# Fitting a nanobody to an archaeal sulfur carrier

The site on this target poses a problem of mixed chemistry. Exposed phenylalanines and aliphatic side chains lie beside basic residues and run out into a glycine-rich tail, so a binder has to cover a greasy patch while accommodating its charged and polar border. The target is the sulfur carrier subunit of an archaeal molybdopterin synthase, and the binder is a nanobody (VHH).

Target sequence: MRVTVRFFAVYRDIAGGKEQQIEFDAHASVETLLEALFRRSPRLRQEIVDDDGNLREYVGVLANGRHVRDLKGLPTPLADGDVVSLFPPVAGGTP

Starting nanobody: QVQLVESGGGSVQAGGSLRLSCAASGYTDSIQVIGWFRQAPGKEREGVAALDIRDGSTYYADSVKGRFTVSLDNAKNTVYLQMNSLKPEDTALYYCAALDLPLWLWGQLEFYDYWGQGTQVTVSA

The two are predicted to dock like this:
Amino acid sequence: MRVTVRFFAVYRDIAGGKEQQIEFDAHASVETLLEALFRRSPRLRQEIVDDDGNLREYVGVLANGRHVRDLKGLPTPLADGDVVSLFPPVAGGTP
Amino acid sequence: QVQLVESGGGSVQAGGSLRLSCAASGYTDSIQVIGWFRQAPGKEREGVAALDIRDGSTYYADSVKGRFTVSLDNAKNTVYLQMNSLKPEDTALYYCAALDLPLWLWGQLEFYDYWGQGTQVTVSA
Repeated sequence: MRVTVRFFAVYRDIAGGKEQQIEFDAHASVETLLEALFRRSPRLRQEIVDDDGNLREYVGVLANGRHVRDLKGLPTPLADGDVVSLFPPVAGGTP
Repeated sequence: QVQLVESGGGSVQAGGSLRLSCAASGYTDSIQVIGWFRQAPGKEREGVAALDIRDGSTYYADSVKGRFTVSLDNAKNTVYLQMNSLKPEDTALYYCAALDLPLWLWGQLEFYDYWGQGTQVTVSA
């Protein structure tokens, strides 16, 4: 199965591009996707999760246009052809 | 790849109307929203209106709600901004831009990758 990841703003510089495609042999979740991304781009880990592995406050993680906090969080399952969009906190507080 | 060209700007007296066009080419499957922005002299660029090109949903800034209408002509790949009851405060350089994120993020200027060059709207008292 294949999932497309799209990066926005400063995450593009860190990841080295606007998007990546990541292949999974079996089960895929937002968590397993992020771990795969962190292996490719270790700096993303510090931007997206805290030391306990929880999503940092206000970081954007959308699965097919819906924030994962409105789904199952990090365990949210992913399917073939899904799109995950990653962006830093919006409006007022961050970069 | 994606190219956006605005047109339809000009000068009009207060109370008048103008229709702006945003002609788009080179759309990718990722583009979801076309947004209209404006920048008046000495002010920051601000969101005016946006349209989700997939389902036709729209959103408007409070300052223009009820006066401006955004619409899409799929056959021409063109998004329109109909501006009615124009006020001197609407004087600005108007831009269209393309976003590959959902409509609820339409106001986040830094997330738009593709911008037109802008078209001037001048509203005199």

Nothing here is measured: every structure and effect comes from a structure prediction model. Numbering runs sequentially along each chain and follows no antibody scheme.

The starting nanobody engages mainly through CDR3. Its Asp100, Leu101, Pro102, Trp104, Leu105, Gln108 and Phe111 cover a patch built around target Phe8, Leu62, Phe87 and Val90, while its Asp113 forms a salt bridge with target Arg12. Each mutant is made from the best design so far, the incumbent, and compared with it.

## CDR3 beside Phe8 and Arg12

With D113N, predicted binding goes down sharply. Binder Asp113 pairs with target Arg12, whereas the mutant has no reliable docked arrangement. Asparagine is nearly the same size but neutral, so it plausibly gives up the charge attraction without adding any surface to compensate.

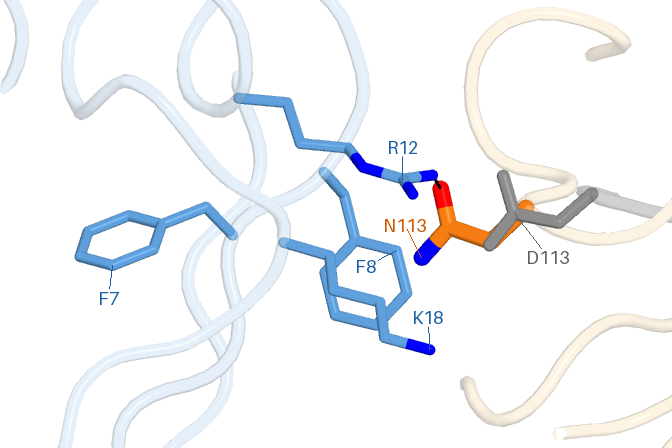
D113N beside target Phe8, Arg12 and Lys18, with the old side chain in gray, the new one in orange and target residues in blue. Each close-up shows one of several predicted models, with close polar atoms joined by dashes; the text follows the consensus of the predictions, so the two can differ.

Put simply, Y114Q leaves the binder predicted to stick about as tightly as before. Neither tyrosine nor glutamine at binder position 114 keeps a lasting contact with the target, which suggests little is at stake here. Tyr114 stays.

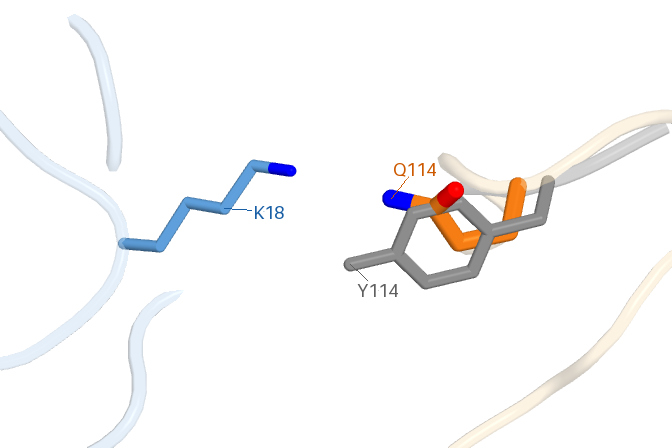
Y114Q shown with target Lys18.

The predicted effect of S30G/D100E/E110I/F111E is strongly unfavorable, and the model cannot settle on a complex. In the incumbent, binder Ser30 of CDR1 grazes target Arg6, Asp100 rests on Phe8, and Glu110 has no persistent partner. Binder Phe111 lies against Phe8, Ala9, Phe87, Pro88 and Val90. A carboxylate in that nonpolar setting is a likely liability, though no single substitution can be blamed.

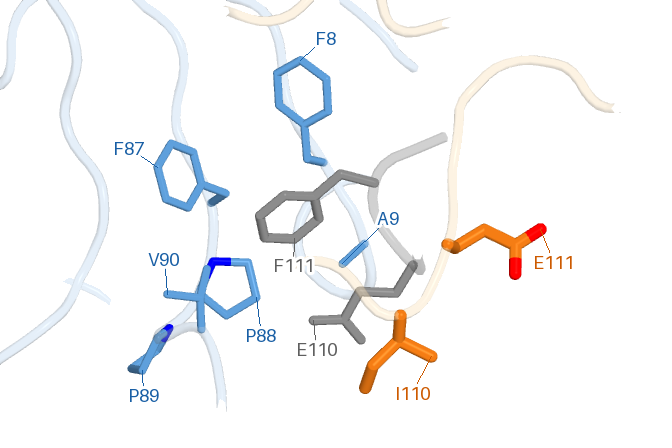
F111E and E110I, overlaid on the incumbent's pose, with target Phe8, Ala9, Phe87 and Val90.

## The loop over Leu62 and Phe87

Carrying P102G, the modelled complex appears far less stable than the incumbent. Binder Pro102 sits against target Leu62, but with glycine the docking becomes uncertain. The substitution removes both a nonpolar surface and a restraint on the backbone, and either loss could matter.

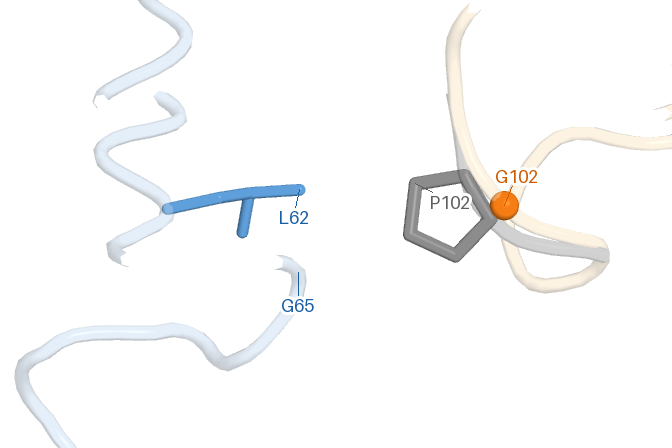
P102G, overlaid on the incumbent's pose, with target Leu62 and Gly65.

In brief, the prediction for P102A is much worse. Alanine offers a methyl group in place of the ring that meets target Leu62, and it too yields no dependable complex. Taken with glycine, this suggests that the proline ring itself matters, for its fit or for shaping CDR3.

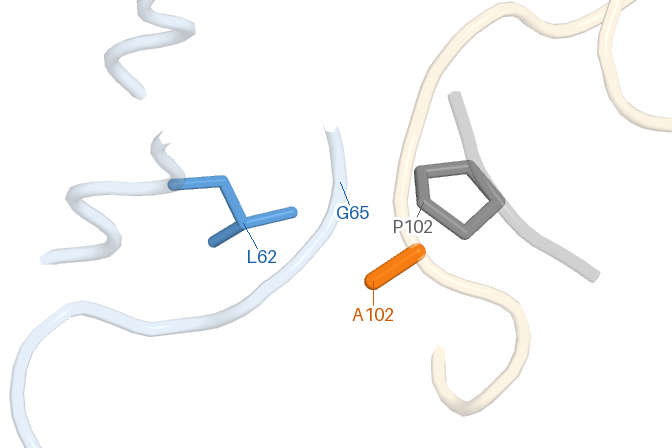
P102A beside target Leu62 and Gly65.

There is reason to expect that L101I/P102D/L105N/F111S makes binding far weaker. In the incumbent, binder Leu101 covers target Phe8 and Phe87, Pro102 meets Leu62, and Leu105 and Phe111 both reach Phe87 and Val90. The mutant turns most of this face polar and has no convincing placement. Losing the proline might be enough by itself, so the other substitutions cannot be judged separately.

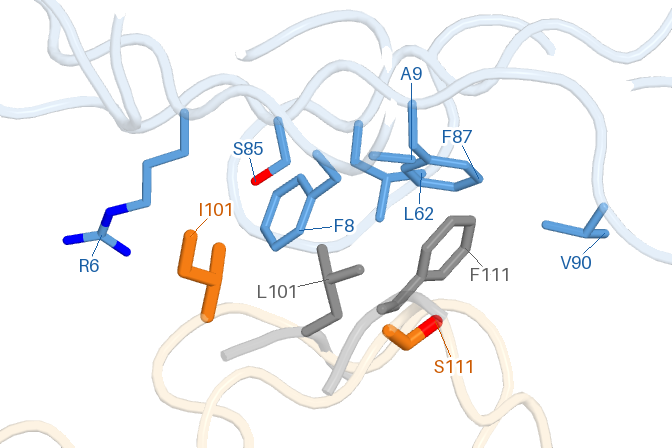
L101I and F111S, overlaid on the incumbent's pose, with target Phe8, Leu62, Phe87 and Val90.

With S30P/L101V/E110G/Y114F, predicted binding drops steeply, and no trustworthy complex emerges. Of the binder residues replaced, only Leu101 is firmly engaged, on target Phe8 and Phe87. The shorter valine may fail to reach those rings, but the new proline and glycine could also disturb their loops. The starting design remains the incumbent.

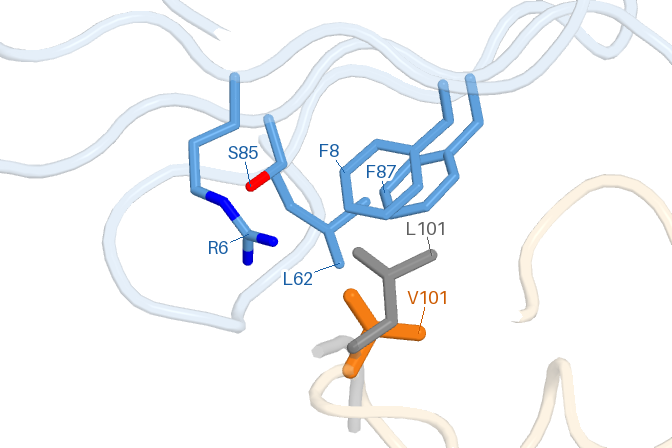
L101V among target Arg6, Phe8, Leu62 and Phe87.

## The Val90 side and the Arg6 edge

Put simply, F111L is predicted to make the binder stick more tightly. Binder Leu111 keeps the contacts with target Phe87 and Val90 but gives up those the phenyl ring makes with Phe8, Ala9 and Pro88. Meanwhile, binder Asp100 gains a salt bridge with target Arg6. A smaller, still hydrophobic side chain may let the loop seat more comfortably. This mutant becomes the incumbent.

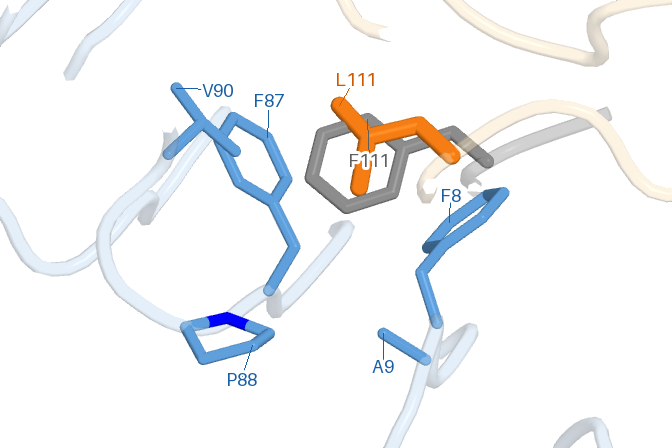
F111L among target Phe8, Ala9, Phe87, Pro88 and Val90.

The computed effect of Q108Y is neutral for binding. Tyrosine at binder position 108 leans on target Val90 just as glutamine does, and the larger ring finds no additional partner. Gln108 is retained.

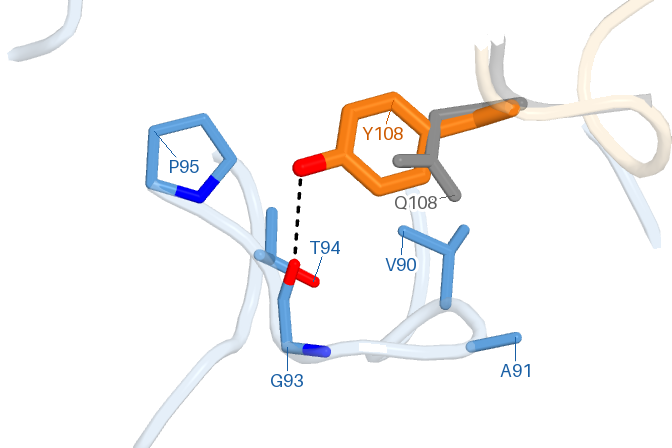
Q108Y beside target Val90, Ala91 and Gly93 through Pro95.

Carrying D100E, the modelled complex appears more stable than the incumbent. Binder Asp100 forms a salt bridge with target Arg6, whereas Glu100 lies against Phe8 instead. The extra methylene may cover the ring better while keeping an acid near the basic border, although the contacts alone do not show why this outweighs the lost pairing. The incumbent now carries D100E/F111L.

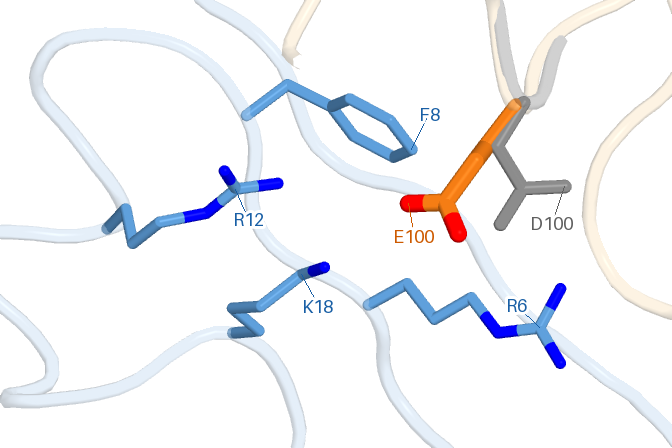
D100E with target Arg6, Phe8, Arg12 and Lys18.

In a word, the prediction for S30D is neutral. Binder Ser30 only brushes target Arg6, and Asp30 makes a salt bridge with it. An exposed ion pair may gain little more than it costs to strip water from the charges. Ser30 stays.

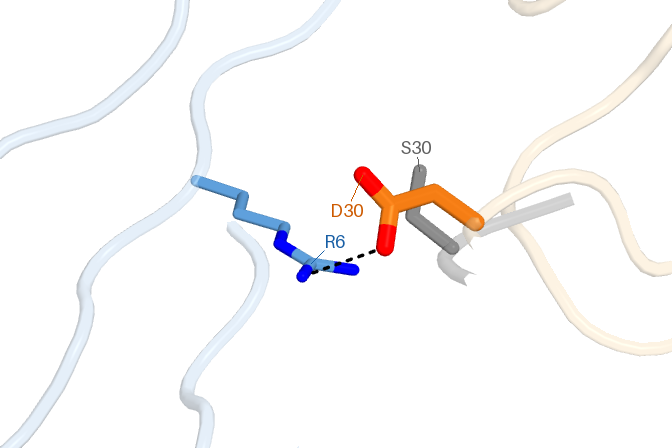
S30D beside target Arg6.

## The hydrophobic patch and its rim

There is reason to expect that E100Y/L101M/W104F/E110F weakens binding greatly. In the incumbent, binder Glu100 and Leu101 share target Phe8, Trp104 now lies against Leu62 and Pro95, and Glu110 skims Ala9 and the start of the tail. The mutant cannot be placed with any assurance. Exchanging acids for aromatic rings may crowd the site and reduce attraction to its basic border, but the causes are not separable.

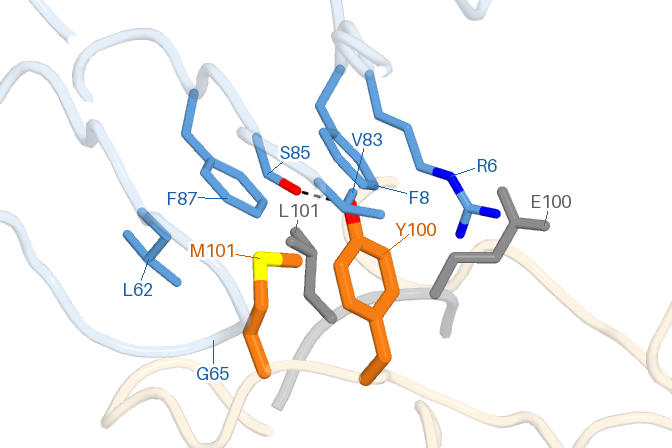
L101M and E100Y with target Arg6, Phe8, Leu62 and Phe87.

With S30T/E100W/Q108T/D113P, predicted binding falls a long way, again without a credible complex. The substitutions alter the light touch of binder Ser30 on target Arg6 and the contacts of Glu100 with Phe8, Gln108 with Val90 and Asp113 with Arg12. The bulk of tryptophan, the lost acids and the backbone constraint of proline are all possible causes.

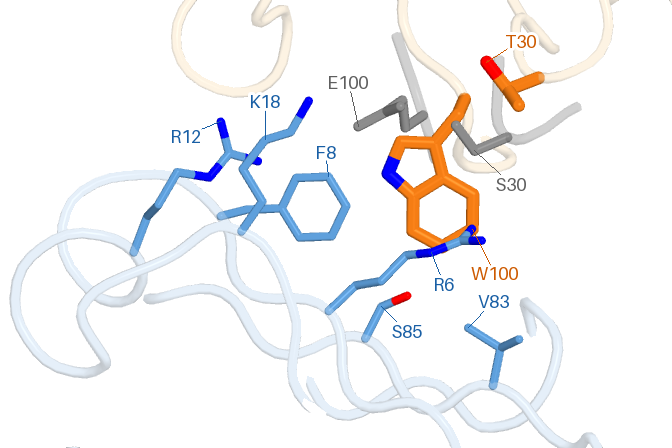
E100W and S30T, overlaid on the incumbent's pose, with target Arg6, Phe8, Arg12 and Lys18.

Put simply, the reversion L111F is predicted to make the binder stick far less tightly. Binder Phe111 regains target Phe8 and Ala9 while keeping Phe87 and Val90, so it touches more of the target than leucine and still fares worse. Leucine is thus preferred with either acid at position 100. The ring may crowd the region around Phe8, where Glu100 also sits.

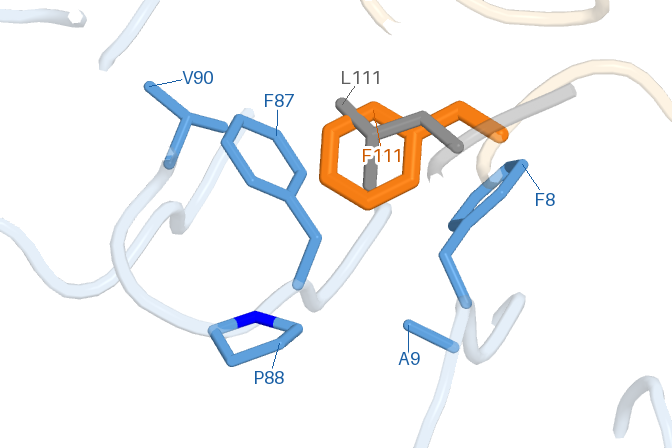
L111F among target Phe8, Ala9, Phe87, Pro88 and Val90.

The computed effect of Q108N is neutral. Binder Asn108 keeps the contact with target Val90 and adds a hydrogen bond to the backbone of Gly92. A bond to a presumably mobile tail may do little more than replace one to water. The incumbent is unchanged.

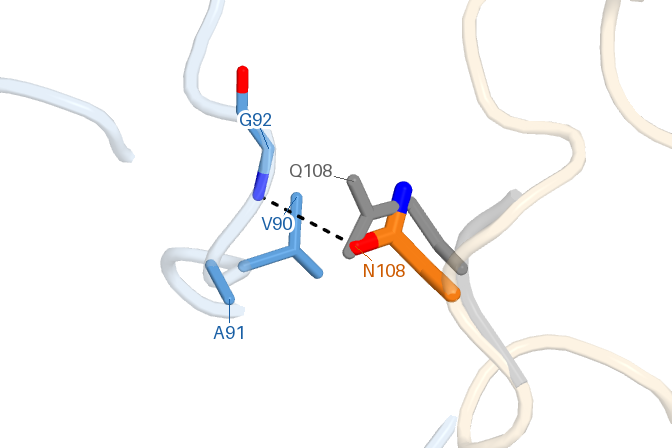
Q108N beside target Val90, Ala91 and Gly92.

Carrying Y114R, the modelled complex appears about as stable as the incumbent. Binder Tyr114 by now has a hydrogen bond to target Lys18, while Arg114 holds no lasting contact. That bond seems to contribute little, consistent with the earlier tolerance of glutamine. Tyr114 is kept.

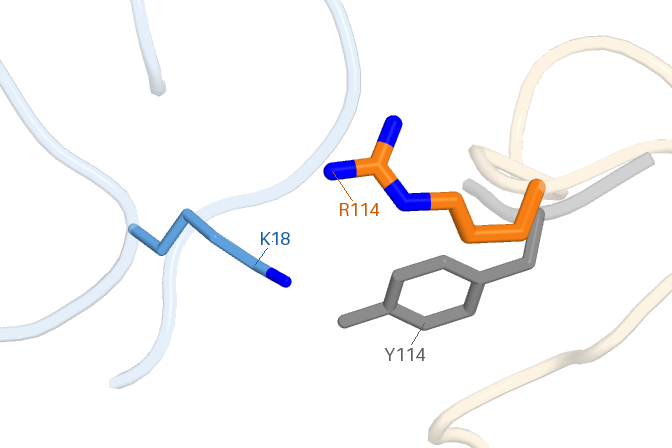
Y114R shown with target Lys18.

In a word, the prediction for S30D/W104Y/Q108N/D113Y is better. Binder Asp30 forms a salt bridge with target Arg6, and Tyr104 rests on Gly93 where tryptophan meets Leu62 and Pro95. Binder Asn108 stays on Val90 and hydrogen-bonds to the Ala91 backbone. Binder Tyr113 gives up the salt bridge with Arg12 but still lies against that residue, adding contact with Phe8 and a hydrogen bond to the Ala9 backbone.

A negative charge at position 113 is therefore not essential in this setting, perhaps because tyrosine supplies surface that asparagine cannot. S30D and Q108N are each neutral alone, which points toward the tyrosines or a joint effect, but neither tyrosine is tested separately. All four substitutions are carried forward.

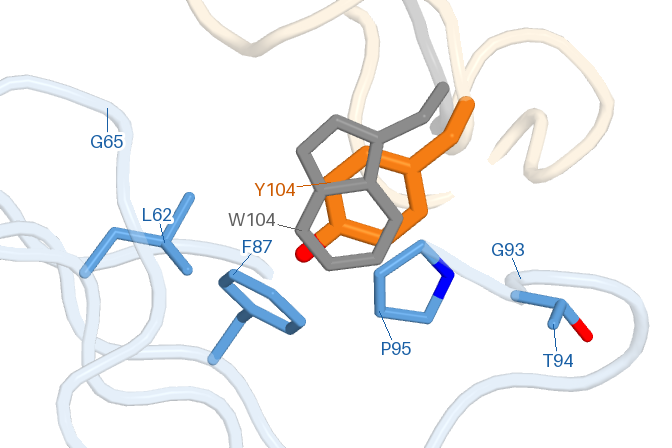
W104Y with target Leu62, Gly65, Phe87 and Gly93 through Pro95.

## What the site asks of a binder

The best design overall carries S30D/D100E/W104Y/Q108N/F111L/D113Y. It is predicted to bind far better than the starting nanobody, with moderate confidence in the modelled interface.

Final nanobody: QVQLVESGGGSVQAGGSLRLSCAASGYTDDIQVIGWFRQAPGKEREGVAALDIRDGSTYYADSVKGRFTVSLDNAKNTVYLQMNSLKPEDTALYYCAALELPLYLWGNLELYYYWGQGTQVTVSA

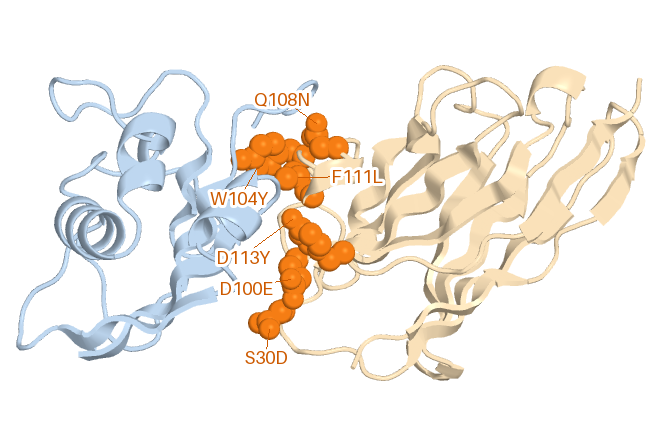
The whole final complex, with the target in pale blue, the binder in pale orange and side chains that differ from the start as orange spheres.

The predictions favor a hydrophobic CDR3 face of well-matched size. Binder Leu101 covers target Phe8 and Phe87, Pro102 sits against Leu62 and Gly65, Leu105 meets Phe87, and Leu111 meets Val90. The clearest evidence is for proline at 102 and for leucine over phenylalanine at 111; the other two leucines are changed only in combination.

Along the basic border, they favor side chains that combine packing with a polar tip. In the final model, binder Glu100 lies on target Phe8 and forms a salt bridge with Lys18, while Tyr113 spans Phe8 and Arg12 and bonds to the Ala9 backbone. Binder positions 30, 108 and 114 tolerate the single substitutions tried, and a polar contact gained or lost there makes little predicted difference alone. Tyrosine at 104 suits the tail as part of the final combination.

The predictions argue against glycine or alanine at 102, a phenyl ring at 111 and a simple amide replacement for Asp113. With less certainty about individual residues, they also disfavor making the hydrophobic face polar or putting a large aromatic side chain at 100.